# Substitutions in a nanobody directed at a BolA family protein

A tyrosine on a helix of the target, a BolA family protein, lay in the middle of the modelled binding site. Glutamines and a leucine preceded it, and a methionine and a glycine-containing loop followed. The binder was a nanobody (VHH) of 121 residues, numbered sequentially along its chain, as was the target.

Target sequence: MTIDDQIKDNIRQAIPDAQIEVAGNGRHFSITVISSEFEGKRPLAKQQLVYSAIAPLMAGLDAPVHAVDSLKTLTPSS

Starting binder: QVQLVESGGGLVQAGGSLRLSCAASGFTFRFALMHWYRQAPGKEREWVAAIELFNGRTHYADSVKGRFTISRDNAKNTVYLQMNSLKPEDTAVYYCNVRAMMSSDGENDYWGQGTQVTVSA

Co-folded model of the target and the binder:
């Protein structure tokens, strides 16, 4: 299982019908999440859903994720 | 300039308690984790605990679960490590770290200089 797959799995546990793209370079990742759950939410609330899902992957010395270089949180109707 | 300053270290007998503080200045991170690490002489640096600053969720290494508690005071930009039931093997320099979740210009990790904890038998 790749780190990209772990990121996607964690996000889907929080946002079950999310469409997710992950691009990695080392332990740095760019993430796009598309979900209707983002409709009507303020930007901070959308970011919090995603960051809360992946934060356990960033804890500790051997964390598989060191940084998010880009996060996009989009709705399908855009 | 990001600065992290640890304090609260010292000499304590086995079974005792200490509370470490890590005061942060020069930044405000909304999405970040603060960590405690430790390094004993002749050993590799070891992760101890982490706290997610936005939501307060905590993570612990198995070796300290049930004995150590990490907490935060976001108004003071300060994180604490309450260490109970201390053992001689907890002897180390304890380092504070903040890891911003989103990188900017390639940087997202910042470290303090450390505070010595010595636990005598």
């Amino acid at each position: 299982m790749t780190i990209d797959d772990q990121i996607k799995d964690n996000i889907r546990q929080a946002i079950p019908d999310a469409q997710i793209e992950v691009a990695g370079n080392g332990r740095h990742f760019s993430i796009t999440v598309i979900s209707s759950e983002f409709e009507g939410k303020r930007p901070l609330a959308k970011q919090q859903l995603v960051y809360s899902a992946i934060a356990p992957l960033m804890a500790g010395l051997d964390a598989p994720v060191h940084a998010v270089d880009s996060l996009k949180t989009l709705t399908p109707s855009s | 300039q990001v600065q992290l300053v640890e304090s609260g270290g010292g000499l304590v007998q086995a079974g005792g308690s200490l509370r470490l503080s890590c005061a942060a200045s020069g930044f405000t991170f909304r999405f970040a984790l603060m960590h405690w690490y430790r390094q004993a002489p002749g050993k590799e640096r070891e992760w101890v605990a982490a706290i997610e600053l936005f939501n307060g969720r905590t993570h612990y290494a198995d070796s300290v679960k049930g004995r150590f508690t990490i907490s935060r005071d976001n108004a003071k930009n300060t994180v604490y490590l309450q260490m109970n039931s201390l053992k001689p093997e907890d002897t180390a320099v304890y380092y504070c770290n903040v890891r911003a979740m989103m990188s900017s210009d390639g940087e997202n990790d910042y470290w303090g200089q450390g505070t010595q904890v010595t636990v005598s038998a």

All structures and outcomes were computed, and none was measured in an assay. Each variant was built on the best design so far, called the reference, and compared with it. All substitutions were in the binder.

## Leu33 to Val and Ser103 to Thr

With Leu33 to Val and Ser103 to Thr, the reference was predicted to remain by far the better binder. Leu33 in CDR1 had rested against target Met58 and Ala59. Ser103 in CDR3 had paired its backbone with target Val68 and hydrogen-bonded to target Asp69. The variant could not be placed reliably. Both new side chains branch next to the backbone, which may have suited these close contacts poorly.

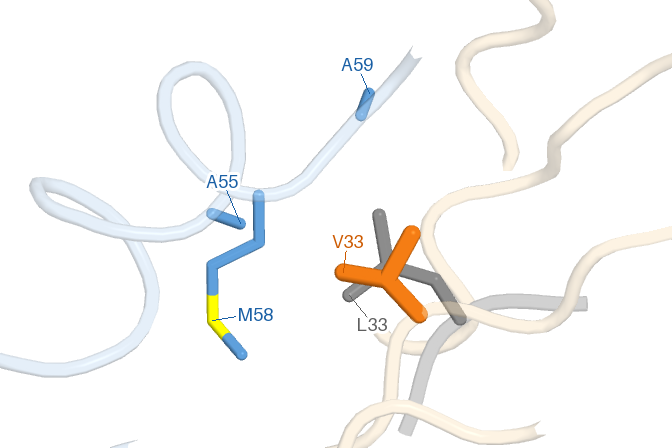
Leu33 to Val beside target Ala55, Met58 and Ala59, with the old side chain gray, the new one orange and target residues blue. Throughout, dashed lines are the polar contacts of just the one model drawn; the text follows the consensus of the predictions, so the two can differ.

## Phe31 to Leu and Ser103 to Asn

When Phe31 to Leu and Ser103 to Asn were introduced, predicted binding weakened sharply. Phe31 in CDR1 had covered target Leu44, Gln47, Gln48 and Tyr51. No dependable complex emerged. Leucine lacks a flat ring to spread over that helix, and asparagine may have crowded the serine's place beside target Asp69.

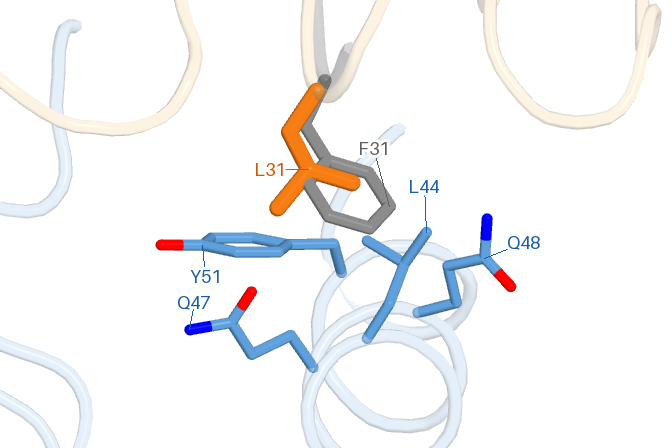
Phe31 to Leu beside target Leu44, Gln47, Gln48 and Tyr51.

## Arg57 to Tyr and Arg99 to Phe

The variant with Arg57 to Tyr and Arg99 to Phe was expected to bind far less tightly than the reference. Arg57 in CDR2 had hydrogen-bonded to the backbone of target Ser52 and touched target Pro56. Arg99 in CDR3 had bonded to the backbone of target Met58 and Gly60. The variant's placement was uncertain. Arginine suits exposed backbone carbonyls, to which phenylalanine's side chain cannot donate a hydrogen bond.

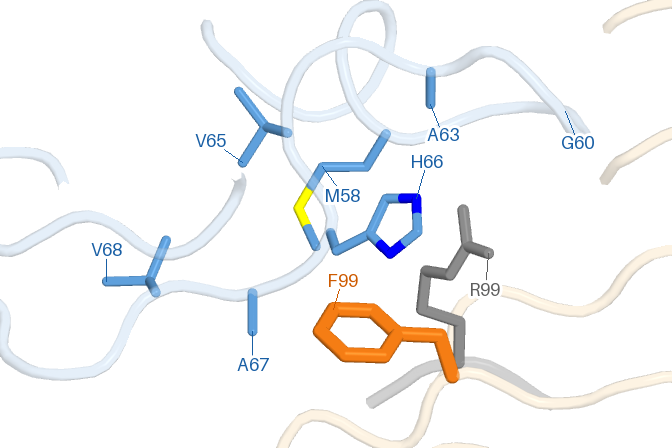
Arg99 to Phe near target Met58, Gly60 and His66, with the variant laid onto the earlier design's pose.

## Leu33 to Val and His35 to Tyr

For the binder carrying Leu33 to Val and His35 to Tyr, association was strongly disfavored in the prediction. His35 in CDR1 had touched target Ala59 and hydrogen-bonded to the backbone of target Gly60. No reliable arrangement was found. Tyrosine may have been too bulky for this close approach, while valine shortened the reach toward target Met58.

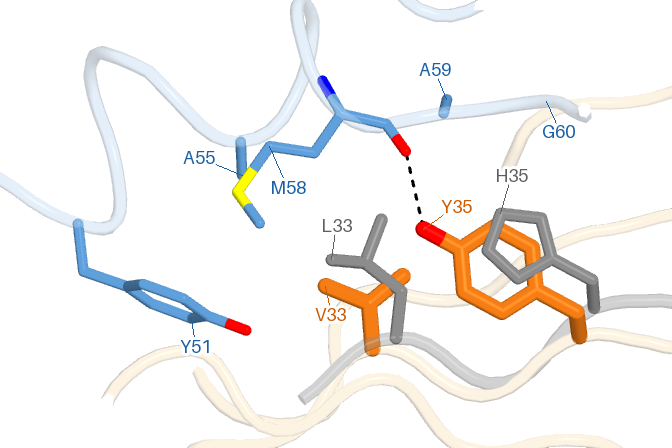
His35 to Tyr and Leu33 to Val near target Met58, Ala59 and Gly60.

## Phe29 to Ser and Phe31 to Ile

Under Phe29 to Ser and Phe31 to Ile, computed affinity fell steeply. Position 29 in CDR1 had no lasting target contact before or after. Ile31 kept target Gln48 and Tyr51 but lost Leu44 and Gln47. Reduced coverage of the helix was a plausible cause, although removing Phe29 could also have unsettled the loop.

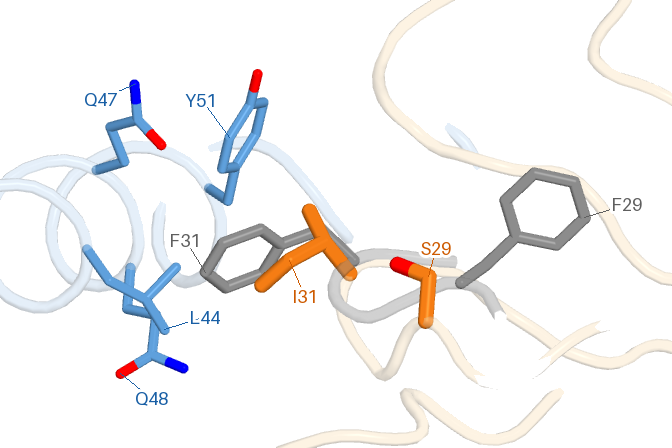
Phe31 to Ile and Phe29 to Ser, with target Leu44, Gln47, Gln48 and Tyr51.

## Leu33 to Pro and Ser103 to Tyr

The reference was predicted to outperform the Leu33 to Pro and Ser103 to Tyr variant by a wide margin. The complex was too uncertain to assign contacts. Proline removed the long side chain facing target Met58 and constrained the backbone, and tyrosine may not have fitted where serine had lain along target Val68 and Asp69.

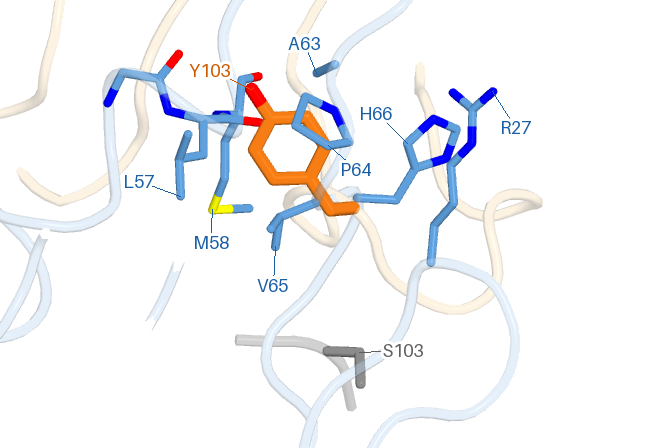
Ser103 to Tyr near target Arg27, Met58 and His66, with the variant laid onto the earlier design's pose.

## Arg99 to Asn and Asn108 to Trp

Introducing Arg99 to Asn and Asn108 to Trp greatly weakened modelled binding. Asn108 in CDR3 had hydrogen-bonded to the backbone of target His66, against which Arg99 had also rested. The variant found no trustworthy placement. Asn99, although polar, was probably too short to reach the backbone of target Met58 and Gly60.

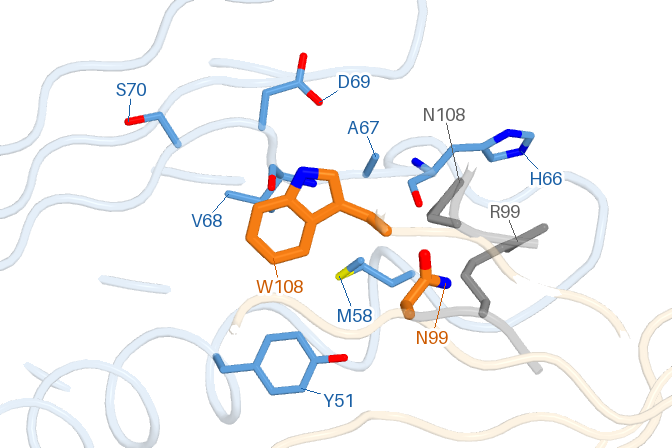
Arg99 to Asn and Asn108 to Trp near target Met58, His66 and Val68.

## Phe54 to Tyr and His59 to Ser

The variant with Phe54 to Tyr and His59 to Ser, both in CDR2, was predicted to bind less tightly than the reference. Tyr54 touched target Gln48 as phenylalanine had, but Ser59 gave up the histidine's contacts with target Pro56 and Ala59. Binder Leu33, Trp47 and Arg57 also lost contacts nearby, though Trp111 reached target Leu61. This pattern suggested that the smaller residue at 59 was the likelier cause.

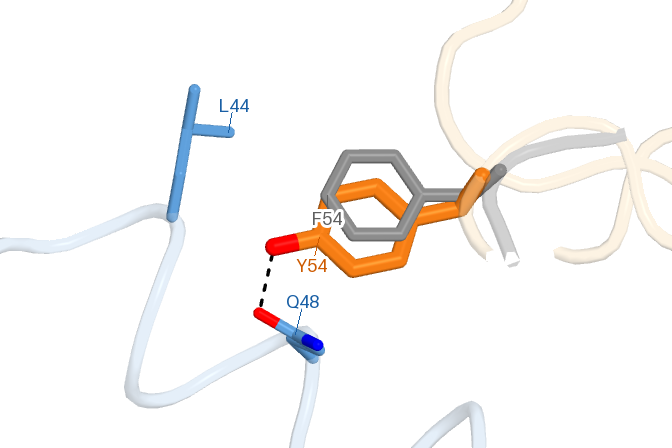
Phe54 to Tyr beside target Leu44 and Gln48.

## Phe31 to Met and Met102 to Trp

With Phe31 to Met and Met102 to Trp, predicted association was heavily disfavored relative to the reference. Met102 in CDR3 had touched target Leu71. The variant's position on the target was unresolved. Flexible methionine may have replaced the ring at 31 poorly, and tryptophan added bulk next to the CDR3 backbone pairing.

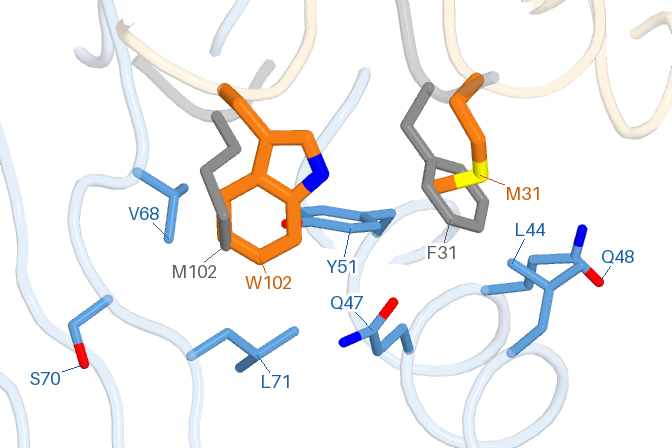
Phe31 to Met and Met102 to Trp near target Gln47, Tyr51 and Leu71.

## Phe31 to Trp and Ala100 to Pro

Under Phe31 to Trp and Ala100 to Pro, predicted affinity rose. Trp31 lost target Leu44 but kept Gln47, Gln48 and Tyr51 and added a hydrogen bond to Gln47. An indole offers both a broad face and an NH donor, which plausibly suited this glutamine-rich surface.

Pro100 in CDR3, like alanine, only grazed target Met58 and His66, but may have stiffened the loop. Binder Ser103 settled against target Asp69, Arg99 stopped packing against target Met58, and Glu107 replaced Asn108 in bonding to target His66. Neither substitution could be credited alone. Both were carried forward in the new reference.

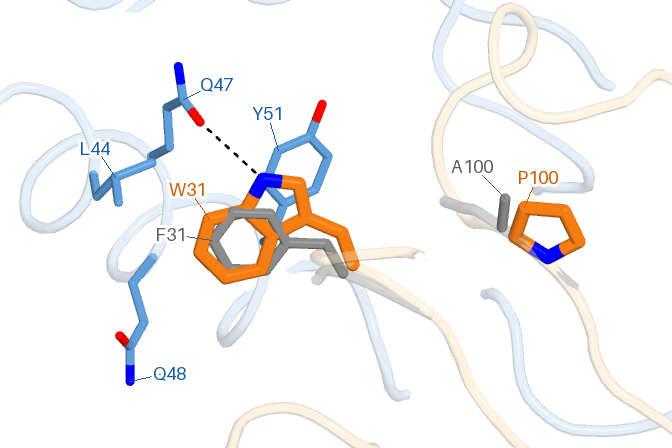
Phe31 to Trp and Ala100 to Pro, with target Leu44, Gln47, Gln48 and Tyr51.

## Glu52 to Ile and Phe54 to Leu

Against Glu52 to Ile and Phe54 to Leu, the reference was modelled as much the better binder. In its CDR2, Glu52 touched target Ala55, and Phe54 lay over target Gln48, Tyr51 and Ser52. The variant yielded no credible complex. Aliphatic side chains may have matched this partly polar helix less well than a carboxylate and a ring.

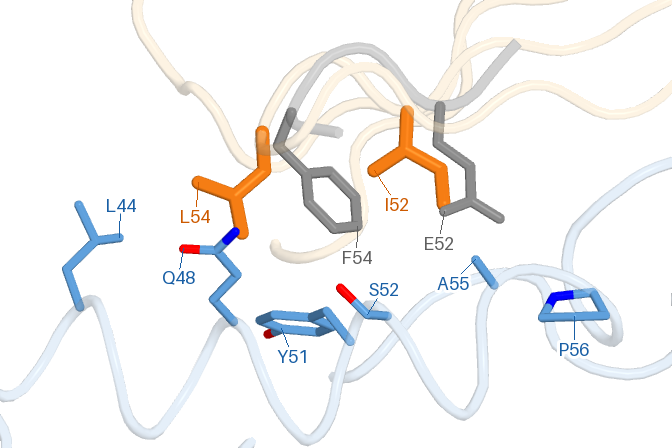
Phe54 to Leu and Glu52 to Ile near target Gln48, Tyr51, Ser52 and Ala55.

## Ser103 to Asp and Asp109 to Gly

Once Ser103 to Asp and Asp109 to Gly were introduced, computed binding weakened greatly. Asp103 kept the backbone pairing with target Val68 but lost its hold on target Asp69, plausibly through repulsion between like charges. Gly109 in CDR3 lost the aspartate's faint contact with target His66, and binder Phe54 withdrew from target Tyr51 and Ser52.

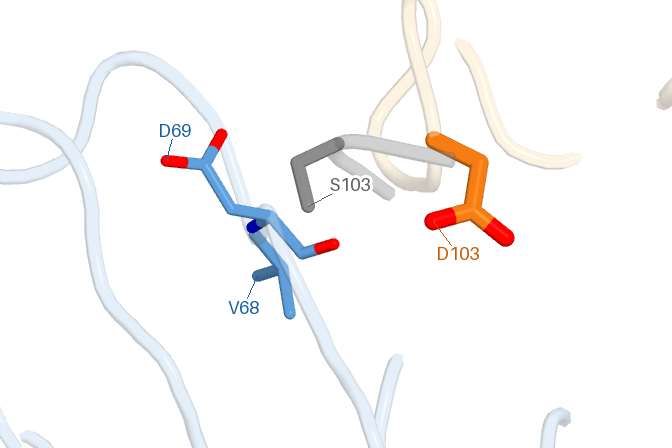
Ser103 to Asp beside target Val68 and Asp69, with the old binder laid onto the new pose.

## Pro100 to Leu and Met102 to Val

The Pro100 to Leu and Met102 to Val variant was expected to bind much less tightly than the reference. Both positions touched the target only lightly before and after, so their own contacts did not explain the result. However, binder Ser103 lost its hydrogen bonds to target Val68 and Asp69, and Trp31 its bond to target Gln47. A reshaped CDR3 may have been responsible, and regained contacts at binder Arg99 and Asn108 did not compensate.

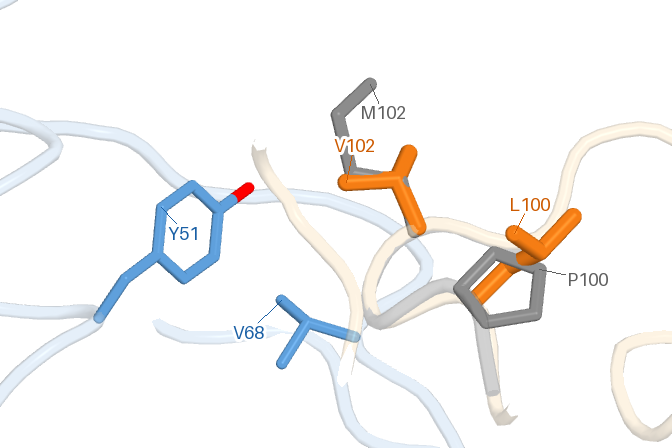
Pro100 to Leu and Met102 to Val, with target Tyr51 and Val68.

## Trp31 to Phe and Asn55 to Ser

For the binder carrying Trp31 to Phe and Asn55 to Ser, modelled association was disfavored. Phe31 recovered target Leu44 but could not hydrogen-bond to target Gln47. Position 55 in CDR2 stayed marginal, near target Ser52. Other contacts shifted, including loss of the bond from binder His35 to target Gly60. Since Pro100 was retained, the result supported a role for Trp31 without isolating it.

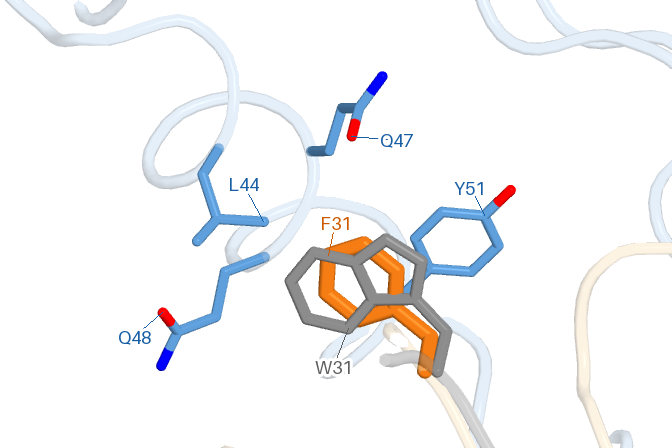
Trp31 to Phe beside target Leu44, Gln47, Gln48 and Tyr51.

## His59 to Phe and Arg99 to Ser

Under His59 to Phe and Arg99 to Ser, predicted affinity dropped sharply. No well-defined complex was obtained. Phenylalanine kept a ring at the position facing target Pro56 and Ala59, but without histidine's polarity. Serine, like the earlier replacements of Arg99, probably could not reproduce its bonds to the backbone of target Met58 and Gly60.

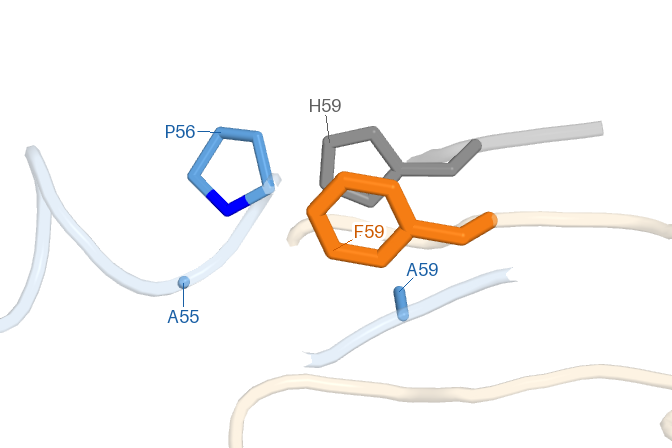
His59 to Phe beside target Ala55, Pro56 and Ala59.

## His35 to Tyr and Ser103 to Ala

With His35 to Tyr and Ser103 to Ala, the reference stayed far ahead in predicted binding. The variant could not be positioned with any certainty. Tyr35 may again have crowded target Ala59 and Gly60, while alanine, though small, lacked a hydroxyl for target Asp69.

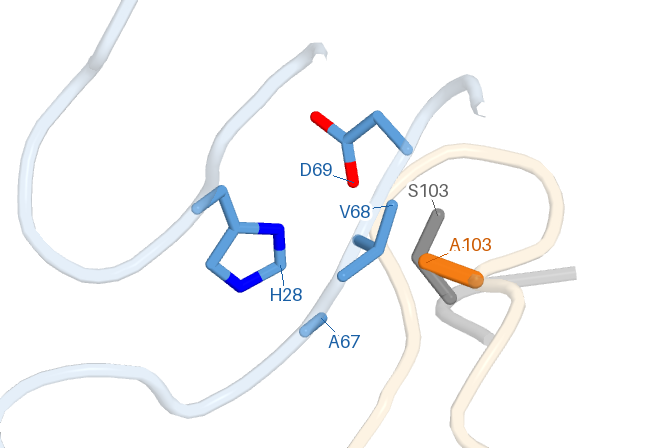
Ser103 to Ala near target His28, Val68 and Asp69.

## Glu52 to Leu and Glu107 to His

Introducing Glu52 to Leu and Glu107 to His was predicted to weaken binding severely. No reliable complex was modelled. Glu107 in CDR3 had bonded to target His66 through its own backbone, so that contact did not readily explain the result. Leu52, like isoleucine earlier, may have been too nonpolar for its place near target Ser52.

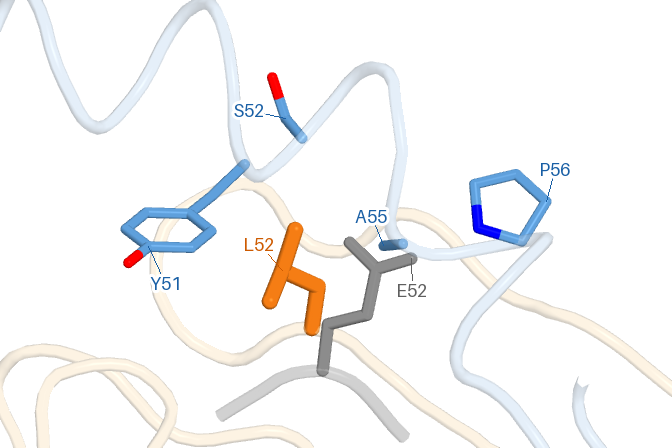
Glu52 to Leu beside target Tyr51, Ser52, Ala55 and Pro56.

## His35 to Met and Phe54 to Tyr

The variant with His35 to Met and Phe54 to Tyr was predicted to bind more tightly than the reference. Met35 kept target Ala59 but lost the hydrogen bond to target Gly60. Framework Tyr37 moved its own bond from the backbone of target Leu61 to that of Gly60, and framework Arg45 reached Leu61. Flexible methionine may have allowed this adjustment.

Tyr54 stayed against target Gln48 and Tyr51, no longer packed against Ser52, and gained a hydrogen bond to the Tyr51 backbone. That bond had been absent when Tyr54 accompanied Ser59, so its formation appeared to depend on context. The substitutions were not separated, and both were carried forward.

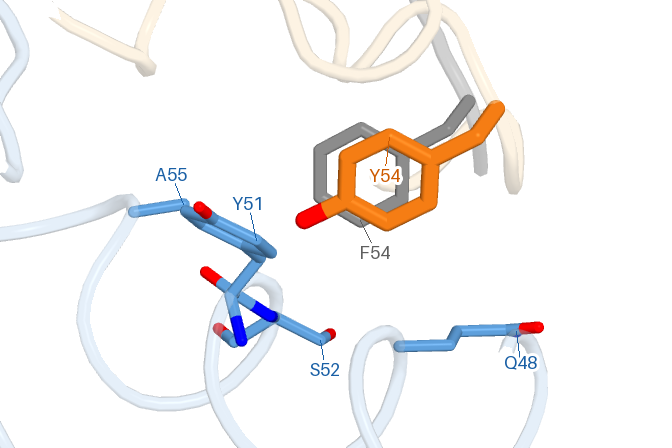
Phe54 to Tyr beside target Gln48, Tyr51, Ser52 and Ala55.

## The resulting design

The best design overall combined Phe31 to Trp, His35 to Met, Phe54 to Tyr and Ala100 to Pro. Its interface was modelled with confidence, and it was predicted to bind far better than the starting nanobody.

Final binder: QVQLVESGGGLVQAGGSLRLSCAASGFTFRWALMMWYRQAPGKEREWVAAIELYNGRTHYADSVKGRFTISRDNAKNTVYLQMNSLKPEDTAVYYCNVRPMMSSDGENDYWGQGTQVTVSA

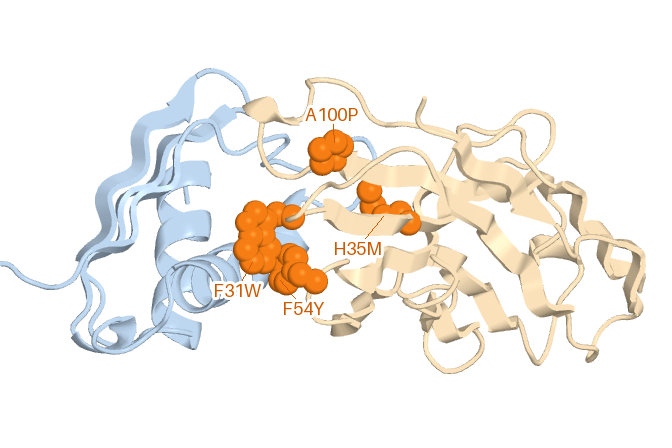
The whole final complex, with the target pale blue, the binder pale orange and side chains that differ from the start as orange spheres.

## What the target favored

Because substitutions came in pairs, preferences at single positions remained inferences. On the target helix around Gln47 to Ser52, the predictions favored aromatic side chains able to donate a hydrogen bond, namely Trp31 and Tyr54, supported by polar Glu52. Around target Pro56 to Leu61, they favored Leu33, flexible Met35 and His59 for packing, with Tyr37 and the long donor Arg99 bonding to the target backbone. In CDR3, the favored arrangement had Pro100, Met101 lying against target Tyr51, Ala55 and Met58, and backbone pairing from Met101 and Ser103 to target Val68. A small hydroxyl side chain at 103 suited target Asp69.

The predictions disfavored variants with aliphatic residues at binder position 31, 52 or 54, valine or proline at 33, or tyrosine at 35. They also disfavored every variant that replaced His59, Arg99, Met102 or Ser103, including the one that set a negative charge opposite target Asp69.